Swapping residues in a nanobody against a Vibrio LpdD-like protein

The target was an LpdD-like chaperone-like domain-containing protein from Vibrio, possibly just one domain of it: MITLTETLTDITVTLQLIEAGPDYCVVIYGGECPHIGAVAMGQPRPSLQDSTQTSASVSVLTVMGHKEDLLAHSIALRLASRLNAVVCVTCGIHIDDAHPDQIKVIQKLVNKLIEKLIAI

The binder began as this nanobody: QVQLQESGGGLVQPGGSLRLSCAASGFTLKDYDMSWVRQAPGEGREWVSYIRILLGTTYYADSVKGRFTIARDNVKNTLYLLMDSLKSDDTAVYYCARLVGPPYYSSPDSVVNVWGQGTQVTVSS

Backbone model:
Amino acid sequence: MITLTETLTDITVTLQLIEAGPDYCVVIYGGECPHIGAVAMGQPRPSLQDSTQTSASVSVLTVMGHKEDLLAHSIALRLASRLNAVVCVTCGIHIDDAHPDQIKVIQKLVNKLIEKLIAI
Amino acid sequence: QVQLQESGGGLVQPGGSLRLSCAASGFTLKDYDMSWVRQAPGEGREWVSYIRILLGTTYYADSVKGRFTIARDNVKNTLYLLMDSLKSDDTAVYYCARLVGPPYYSSPDSVVNVWGQGTQVTVSS
């Protein structure tokens, strides 16, 4: 199991990855009171637009129908494409009444965690 | 120009060993799932082994488990297949392959976008 944590401006996000055979289960959570808001599954495939690239198809299930579904979609797309693997992402990042600056910080933390994971 | 160039094939007796090398140019090996695929005369292409992007996790066909080792040297940008305890059934052309889709549940032709030229391995007494 891989665990990665990043903090910026008092916001902490944790990514955990478990191997499920050739596939990956990823949980990414943080903020004030983390809870599951969305689940996304990315399935890798050759890109139809550029055969030298891996792309992915993504499906999303939302618990709350808010920003977490878009974030989960983005994470699943990136991980499945960059790792050439089926990735199931459970996303539980929550801040009550989040300020736009806090949302930008979360996006930066998520980007940093994804790049750290891919670099391993 | 993306290229894969295999070397190290040859004639060997049963029980012998070989090391295949695959020099990659025009891309970074670590950024792709990489594979060895073989084709015996009159047969289809068969997965031998692959190495994943994340953690360099390796997979092997049941017919070669415990005898073959796939390895990646990111400094030399070179993929290897170390073959031990070779059998006559291992006789084939061995190809280095770069993947752009998942190797599991797929034939090589559906997910390989770059092939090497192949190197012949012949196991014969």

The site combined a hydrophobic patch, including target Ile2, Leu17, Tyr24, Leu83 and Leu117, with a more polar area around Pro22, Asp23 and Asn84 and a stretch running from Pro44 to Thr54. The nanobody's CDR2 loop covered the patch, CDR3 reached the stretch, and all three CDRs met target Asn84. Residues are numbered sequentially along each chain, with no antibody numbering scheme.

All structures and outcomes here were predicted by computer, and none was tested in the laboratory. In each round, a script made a swap in the best design so far, called the parent sequence, and the two were compared.

Round 1 tried Y104R in CDR3, where the tyrosine lay against target Pro22 and hydrogen-bonded to Asp23. The variant was expected to be a weaker binder and was dropped. Arg104 formed a salt bridge with target Asp23 but no longer rested on Pro22, suggesting that the charge pair did not repay the lost nonpolar contact.

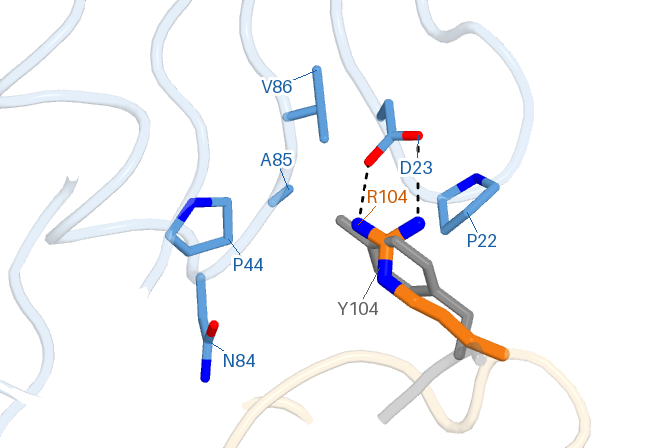
Y104R is shown with the old side chain in gray, the new one in orange and target residues, including Pro22 and Asp23, in blue. Dashes in these pictures mark polar contacts in a single prediction; the text counts only contacts that most of the models share.

Round 2 made V100L in CDR3. The valine sat against target Pro46, Thr52 and Gln53, and its backbone hydrogen-bonded to Thr54. A much weaker binder was expected, and the parent sequence stood. No reliable pose emerged, so there were no contacts to inspect. Possibly the longer leucine did not fit where the compact, beta-branched valine had.

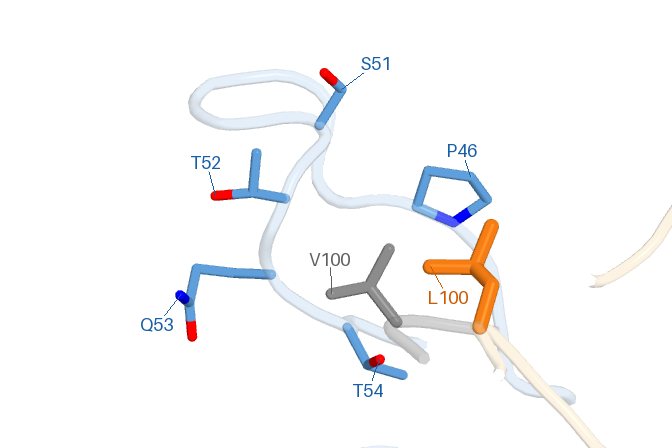
V100L is shown beside target Pro46, Thr52, Gln53 and Thr54.

In round 3, V100N put a polar amide in place of the same valine, beside target Pro46, Thr52 and Gln53. This too was expected to be a much weaker binder and was discarded. The complex could not be modelled with confidence, though asparagine was plausibly a poor partner for a nonpolar proline ring.

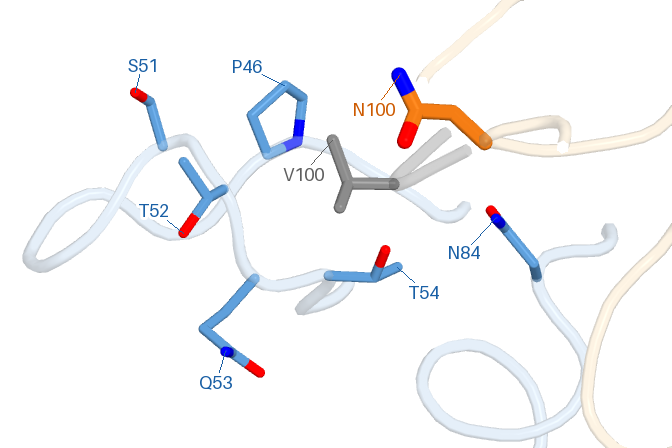
V100N is shown with target Pro46 and Ser51 through Thr54.

Round 4 tested L55G, removing a CDR2 side chain that touched target Ile2 and Ile120. The result was expected to be a stronger binder and became the parent sequence. Gly55 only grazed target Ile120, but neighboring binder Leu54 now leaned on it, while binder Val100 traded target Gln53 for Thr54. Glycine's small size and backbone freedom may have let Leu54 settle further into the patch.

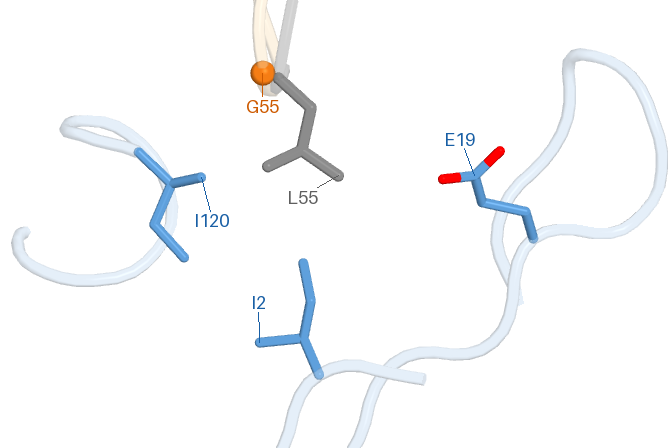
L55G is shown near target Ile2, Glu19 and Ile120.

Round 5 applied V100N to the Gly55 parent sequence, whose valine contacted target Pro46 and Thr54. The expectation was a weaker binder, so valine stayed. This time there was a pose to read: Asn100 still touched Pro46 and hydrogen-bonded to the backbone of target Ser51, while binder Asn113 moved its bond from Ser51 to Thr52. The rearranged bonds apparently did not compensate for valine's fit.

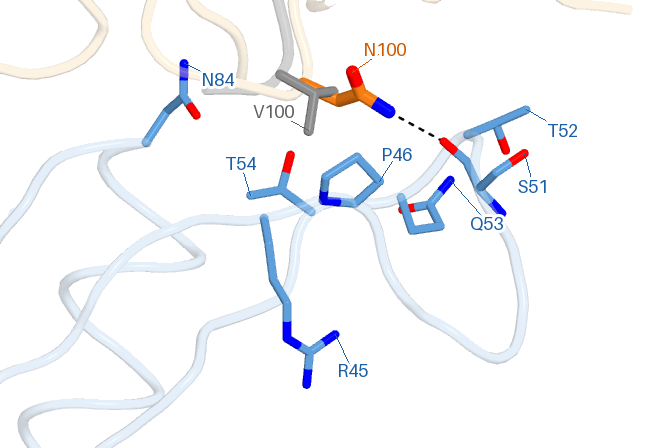
V100N is shown among target Pro46, Ser51, Thr52 and Thr54.

Round 6 introduced I53R in CDR2, where isoleucine rested on target Leu83. Expected to be a weaker binder, the variant was set aside. Arg53 lay along target Arg82 and Leu83 and bonded to the Arg82 backbone, but CDR3 lost contacts with target Thr52 and Thr54. Placing two positive side chains together, or disturbing CDR3, may have outweighed the contacts CDR2 gained.

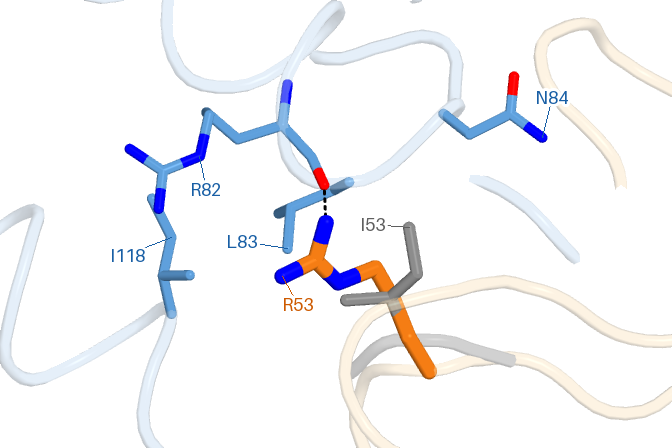
I53R is shown next to target Arg82, Leu83 and Asn84.

In round 7 the swap was G101E, at a CDR3 glycine whose backbone hydrogen-bonded to target Asn84. It was expected to give a much weaker binder and was not kept. No dependable pose was found. One possible reason was the cost of stripping water from a carboxylate near target Pro44 and Pro46.

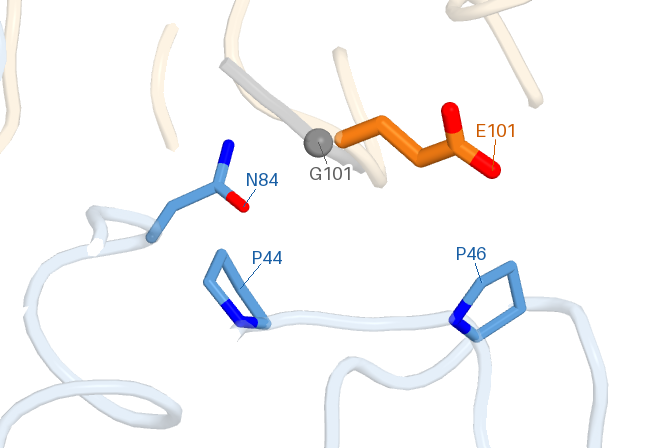
G101E is shown with target Pro44, Pro46 and Asn84.

Round 8 made L54Q in CDR2. This leucine nestled among target Leu17, Tyr24, Leu83, Leu117 and Ile120. The glutamine version was expected to be a much weaker binder, and leucine remained. The nanobody could not be placed reliably. Since the two residues are similar in size, the likely problem was a polar amide in hydrophobic surroundings.

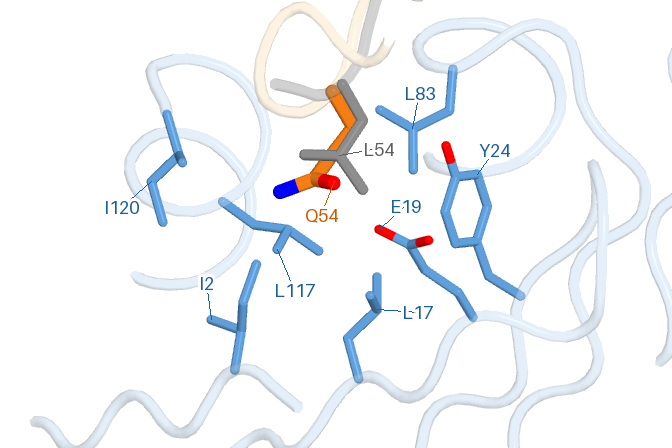
L54Q is shown among target Leu17, Tyr24, Leu83, Leu117 and Ile120.

Round 9 turned to CDR1 with D33L, replacing an aspartate that both touched and hydrogen-bonded to target Asn84. A weaker binder was expected, and the swap was dropped. Leu33 still touched Asn84, but its side chain could not form the bond, and CDR3 lost bonds to the backbones of target Ser51 and Thr52. Asn84 seemed to need a polar partner here.

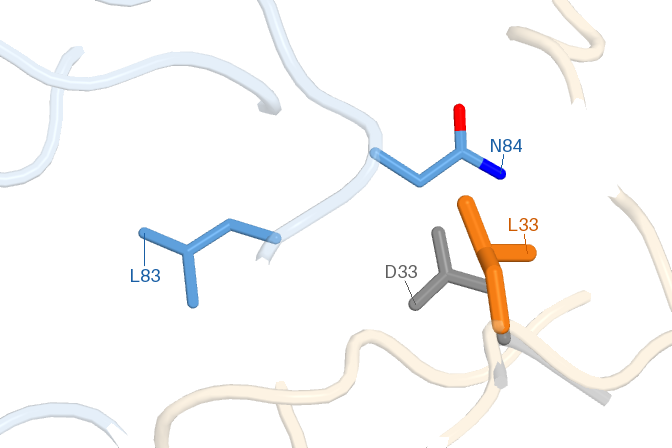
D33L is shown beside target Leu83 and Asn84.

Round 10 tried D33Y on that same partner of target Asn84. This variant was expected to be a much weaker binder, leaving the parent sequence unchanged. It gave no trustworthy pose. Tyrosine can form hydrogen bonds, but its hydroxyl sits beyond a large ring, probably too far out to stand in for aspartate.

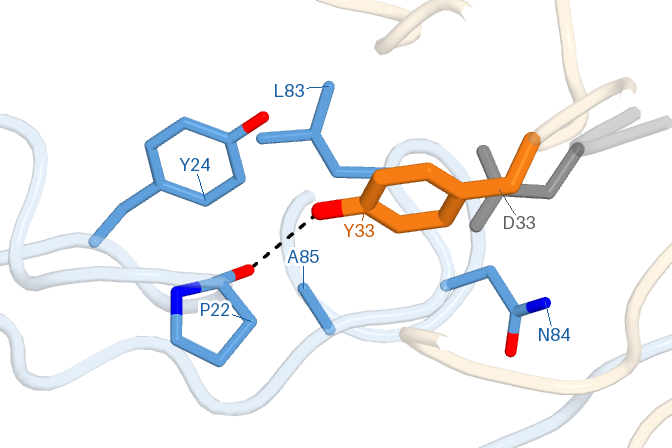
D33Y is shown with target Pro22, Tyr24, Leu83 and Asn84.

Round 11 tested N113Y in CDR3, where asparagine hydrogen-bonded to the backbone of target Ser51. The variant was expected to be about as strong a binder as the parent sequence, which was retained. Tyr113 leaned on target Thr52 instead, and binder Val100 adjusted its contacts. The exchange of a bond for surface contact appeared roughly even.

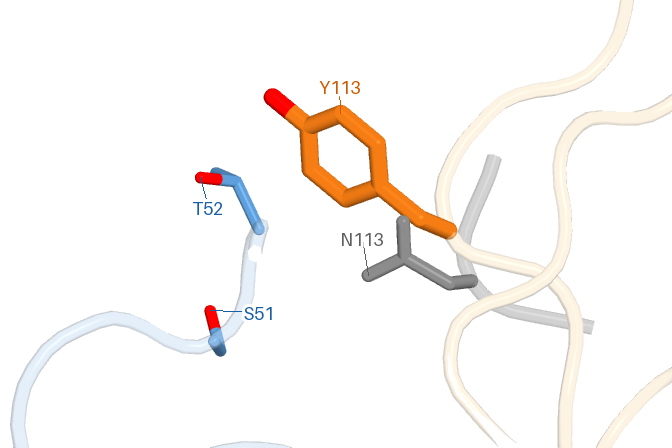
N113Y is shown near target Ser51 and Thr52.

In round 12, Y104L replaced a tyrosine whose only steady contact in this parent sequence was target Pro22. Neither a stronger nor a weaker binder was expected, and tyrosine stayed. Leu104 kept the proline contact. Read alongside the arginine in round 1, this suggested that covering Pro22 mattered more than having an aromatic ring.

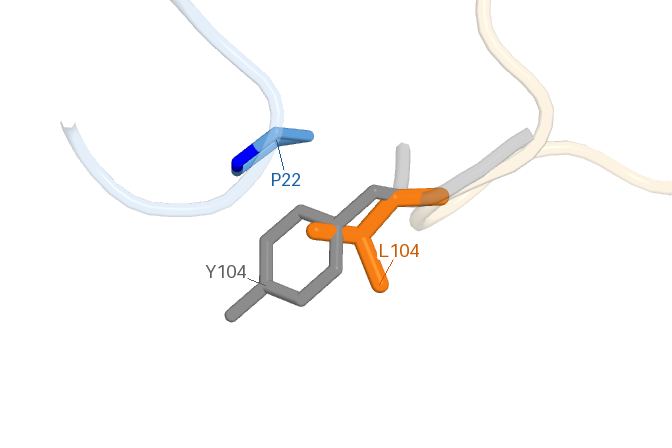
Y104L is shown against target Pro22.

Round 13 made Y105D at the next CDR3 tyrosine, which had no consistent contact with the target. It was expected to yield a comparable binder and was not adopted. The aspartate found no lasting partner either, which probably explained why so large a chemical change mattered so little.

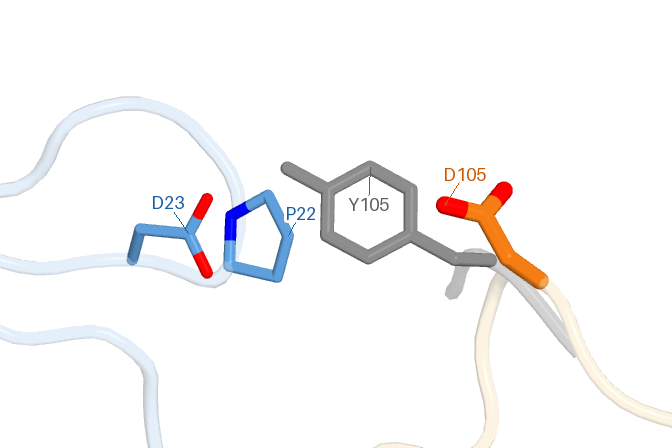
Y105D is shown with target Pro22 and Asp23.

Round 14 tried V100H at the valine touching target Pro46 and Thr54. The histidine version was expected to be a weaker binder and was discarded. Like asparagine, His100 kept Pro46, gave up Thr54 and bonded to the backbone of target Ser51. With leucine also disfavored, valine's shape seemed to matter as well as its hydrophobicity.

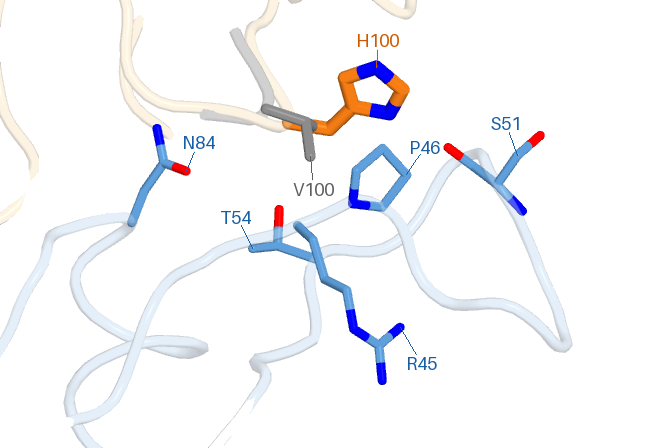
V100H is shown beside target Pro46, Ser51 and Thr54.

Round 15 introduced G101L at the glycine whose backbone bonded to target Asn84. A stronger binder was expected, and Leu101 joined Gly55 in the parent sequence. The leucine preserved the backbone bond and spread across target Pro44, Arg45 and Pro46, while binder Pro102 gained contact with Asn84. There was evidently room for a side chain, so glutamate's trouble had more likely been charge than size.

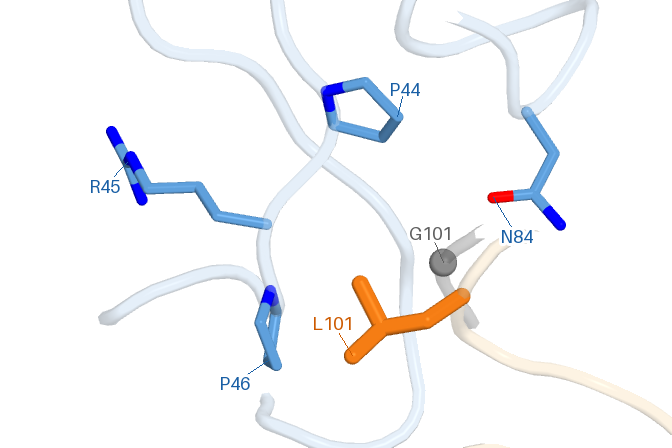
G101L is shown with target Pro44, Arg45, Pro46 and Asn84.

In round 16, I53Y changed the CDR2 isoleucine that lay on target Leu83. The variant was expected to be a much weaker binder, so isoleucine remained. Its placement was too uncertain for contacts to explain the result. Tyrosine and arginine are both larger and more polar than isoleucine, hinting that this position preferred a modest aliphatic group.

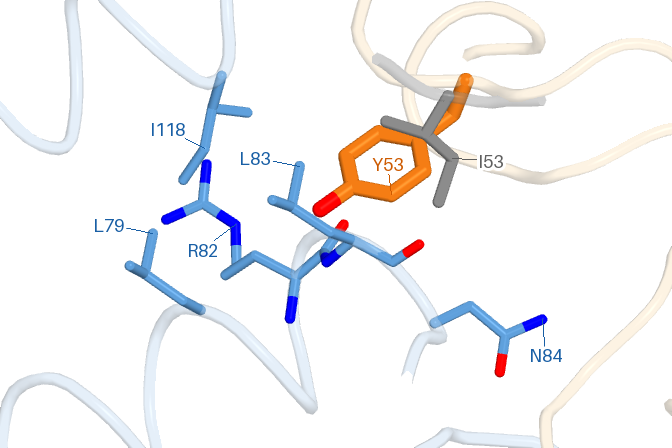
I53Y is overlaid on the earlier design's pose, near target Leu79, Arg82 and Leu83.

Round 17 tested N113F. In the current parent sequence, this asparagine touched target Thr52 and hydrogen-bonded to its backbone. A binder of similar strength was expected, and the swap was not carried forward. Phe113 lay against target Ser51 and Thr52. As with tyrosine, a ring on this loop seemed worth about as much as the bond it replaced.

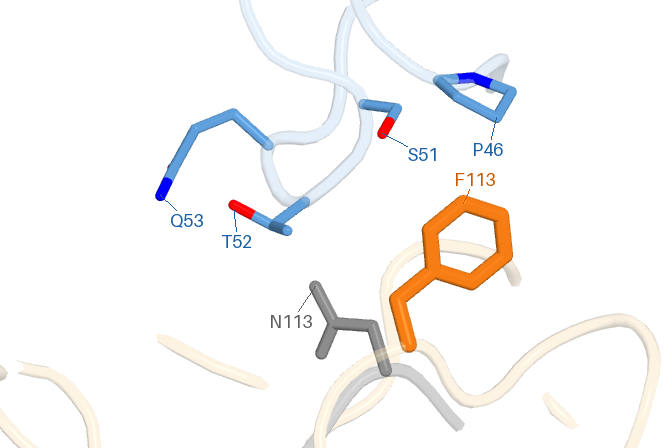
N113F is shown near target Ser51, Thr52 and Gln53.

Round 18 made V112N at a CDR3 valine with no persistent target contact. The variant was expected to be a stronger binder and became the parent sequence. Asn112 touched and hydrogen-bonded to target Ser51. Binder Arg98 gained a bond to target Thr52 as binder Asn113 let go of it, and binder Tyr105 reached target Pro22 and took over the Asp23 bond from binder Tyr104. Giving Ser51 a polar partner probably helped, though these wider shifts may have contributed.

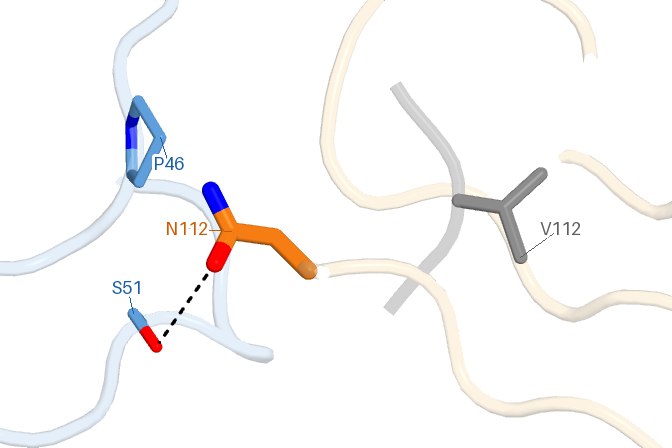
V112N is shown near target Pro46 and Ser51, with the old binder overlaid on the new pose.

The best design overall carried L55G+G101L+V112N and, with a confidently modelled interface, was expected to be a much stronger binder than the starting nanobody: QVQLQESGGGLVQPGGSLRLSCAASGFTLKDYDMSWVRQAPGEGREWVSYIRILGGTTYYADSVKGRFTIARDNVKNTLYLLMDSLKSDDTAVYYCARLVLPPYYSSPDSVNNVWGQGTQVTVSS

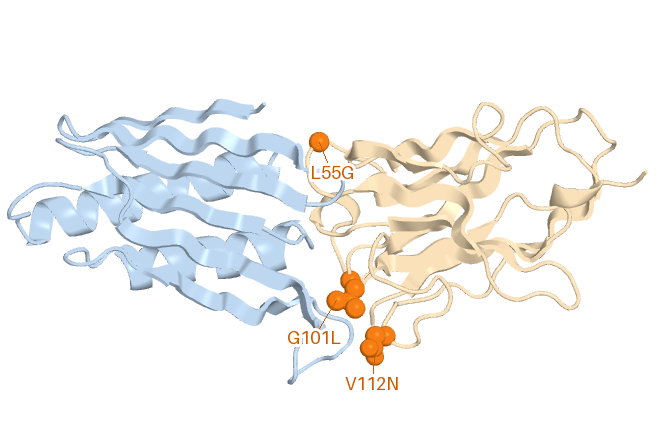
The whole final complex is shown with the target in pale blue, the binder in pale orange and side chains that differ from the start as orange spheres.

The predictions favored a binder with two nonpolar anchors and hydrogen bonds to target Asn84. In CDR2, binder Leu54 filled the hydrophobic patch and Ile53 covered target Leu83, with glycine preferred to leucine at position 55. In CDR3, compact Val100 and nonpolar Leu101, along with Pro102, covered the surface around target Pro44 and Pro46. Target Asn84 was held by the short, polar Asp33 of the binder, the backbone at position 101, and Arg52, which was never varied.

Toward the edges, the predictions favored a small hydrogen-bonding residue at binder position 112 for target Ser51, and a side chain at 104 that could cover target Pro22. Binder position 113 accepted aromatic rings without benefit, and 105 tolerated aspartate, though that was tested before Tyr105 joined the interface. The changes to avoid in the binder were a polar residue at 54, negative charge at 101, larger or polar residues at 53 and 100, and leucine or tyrosine in place of Asp33.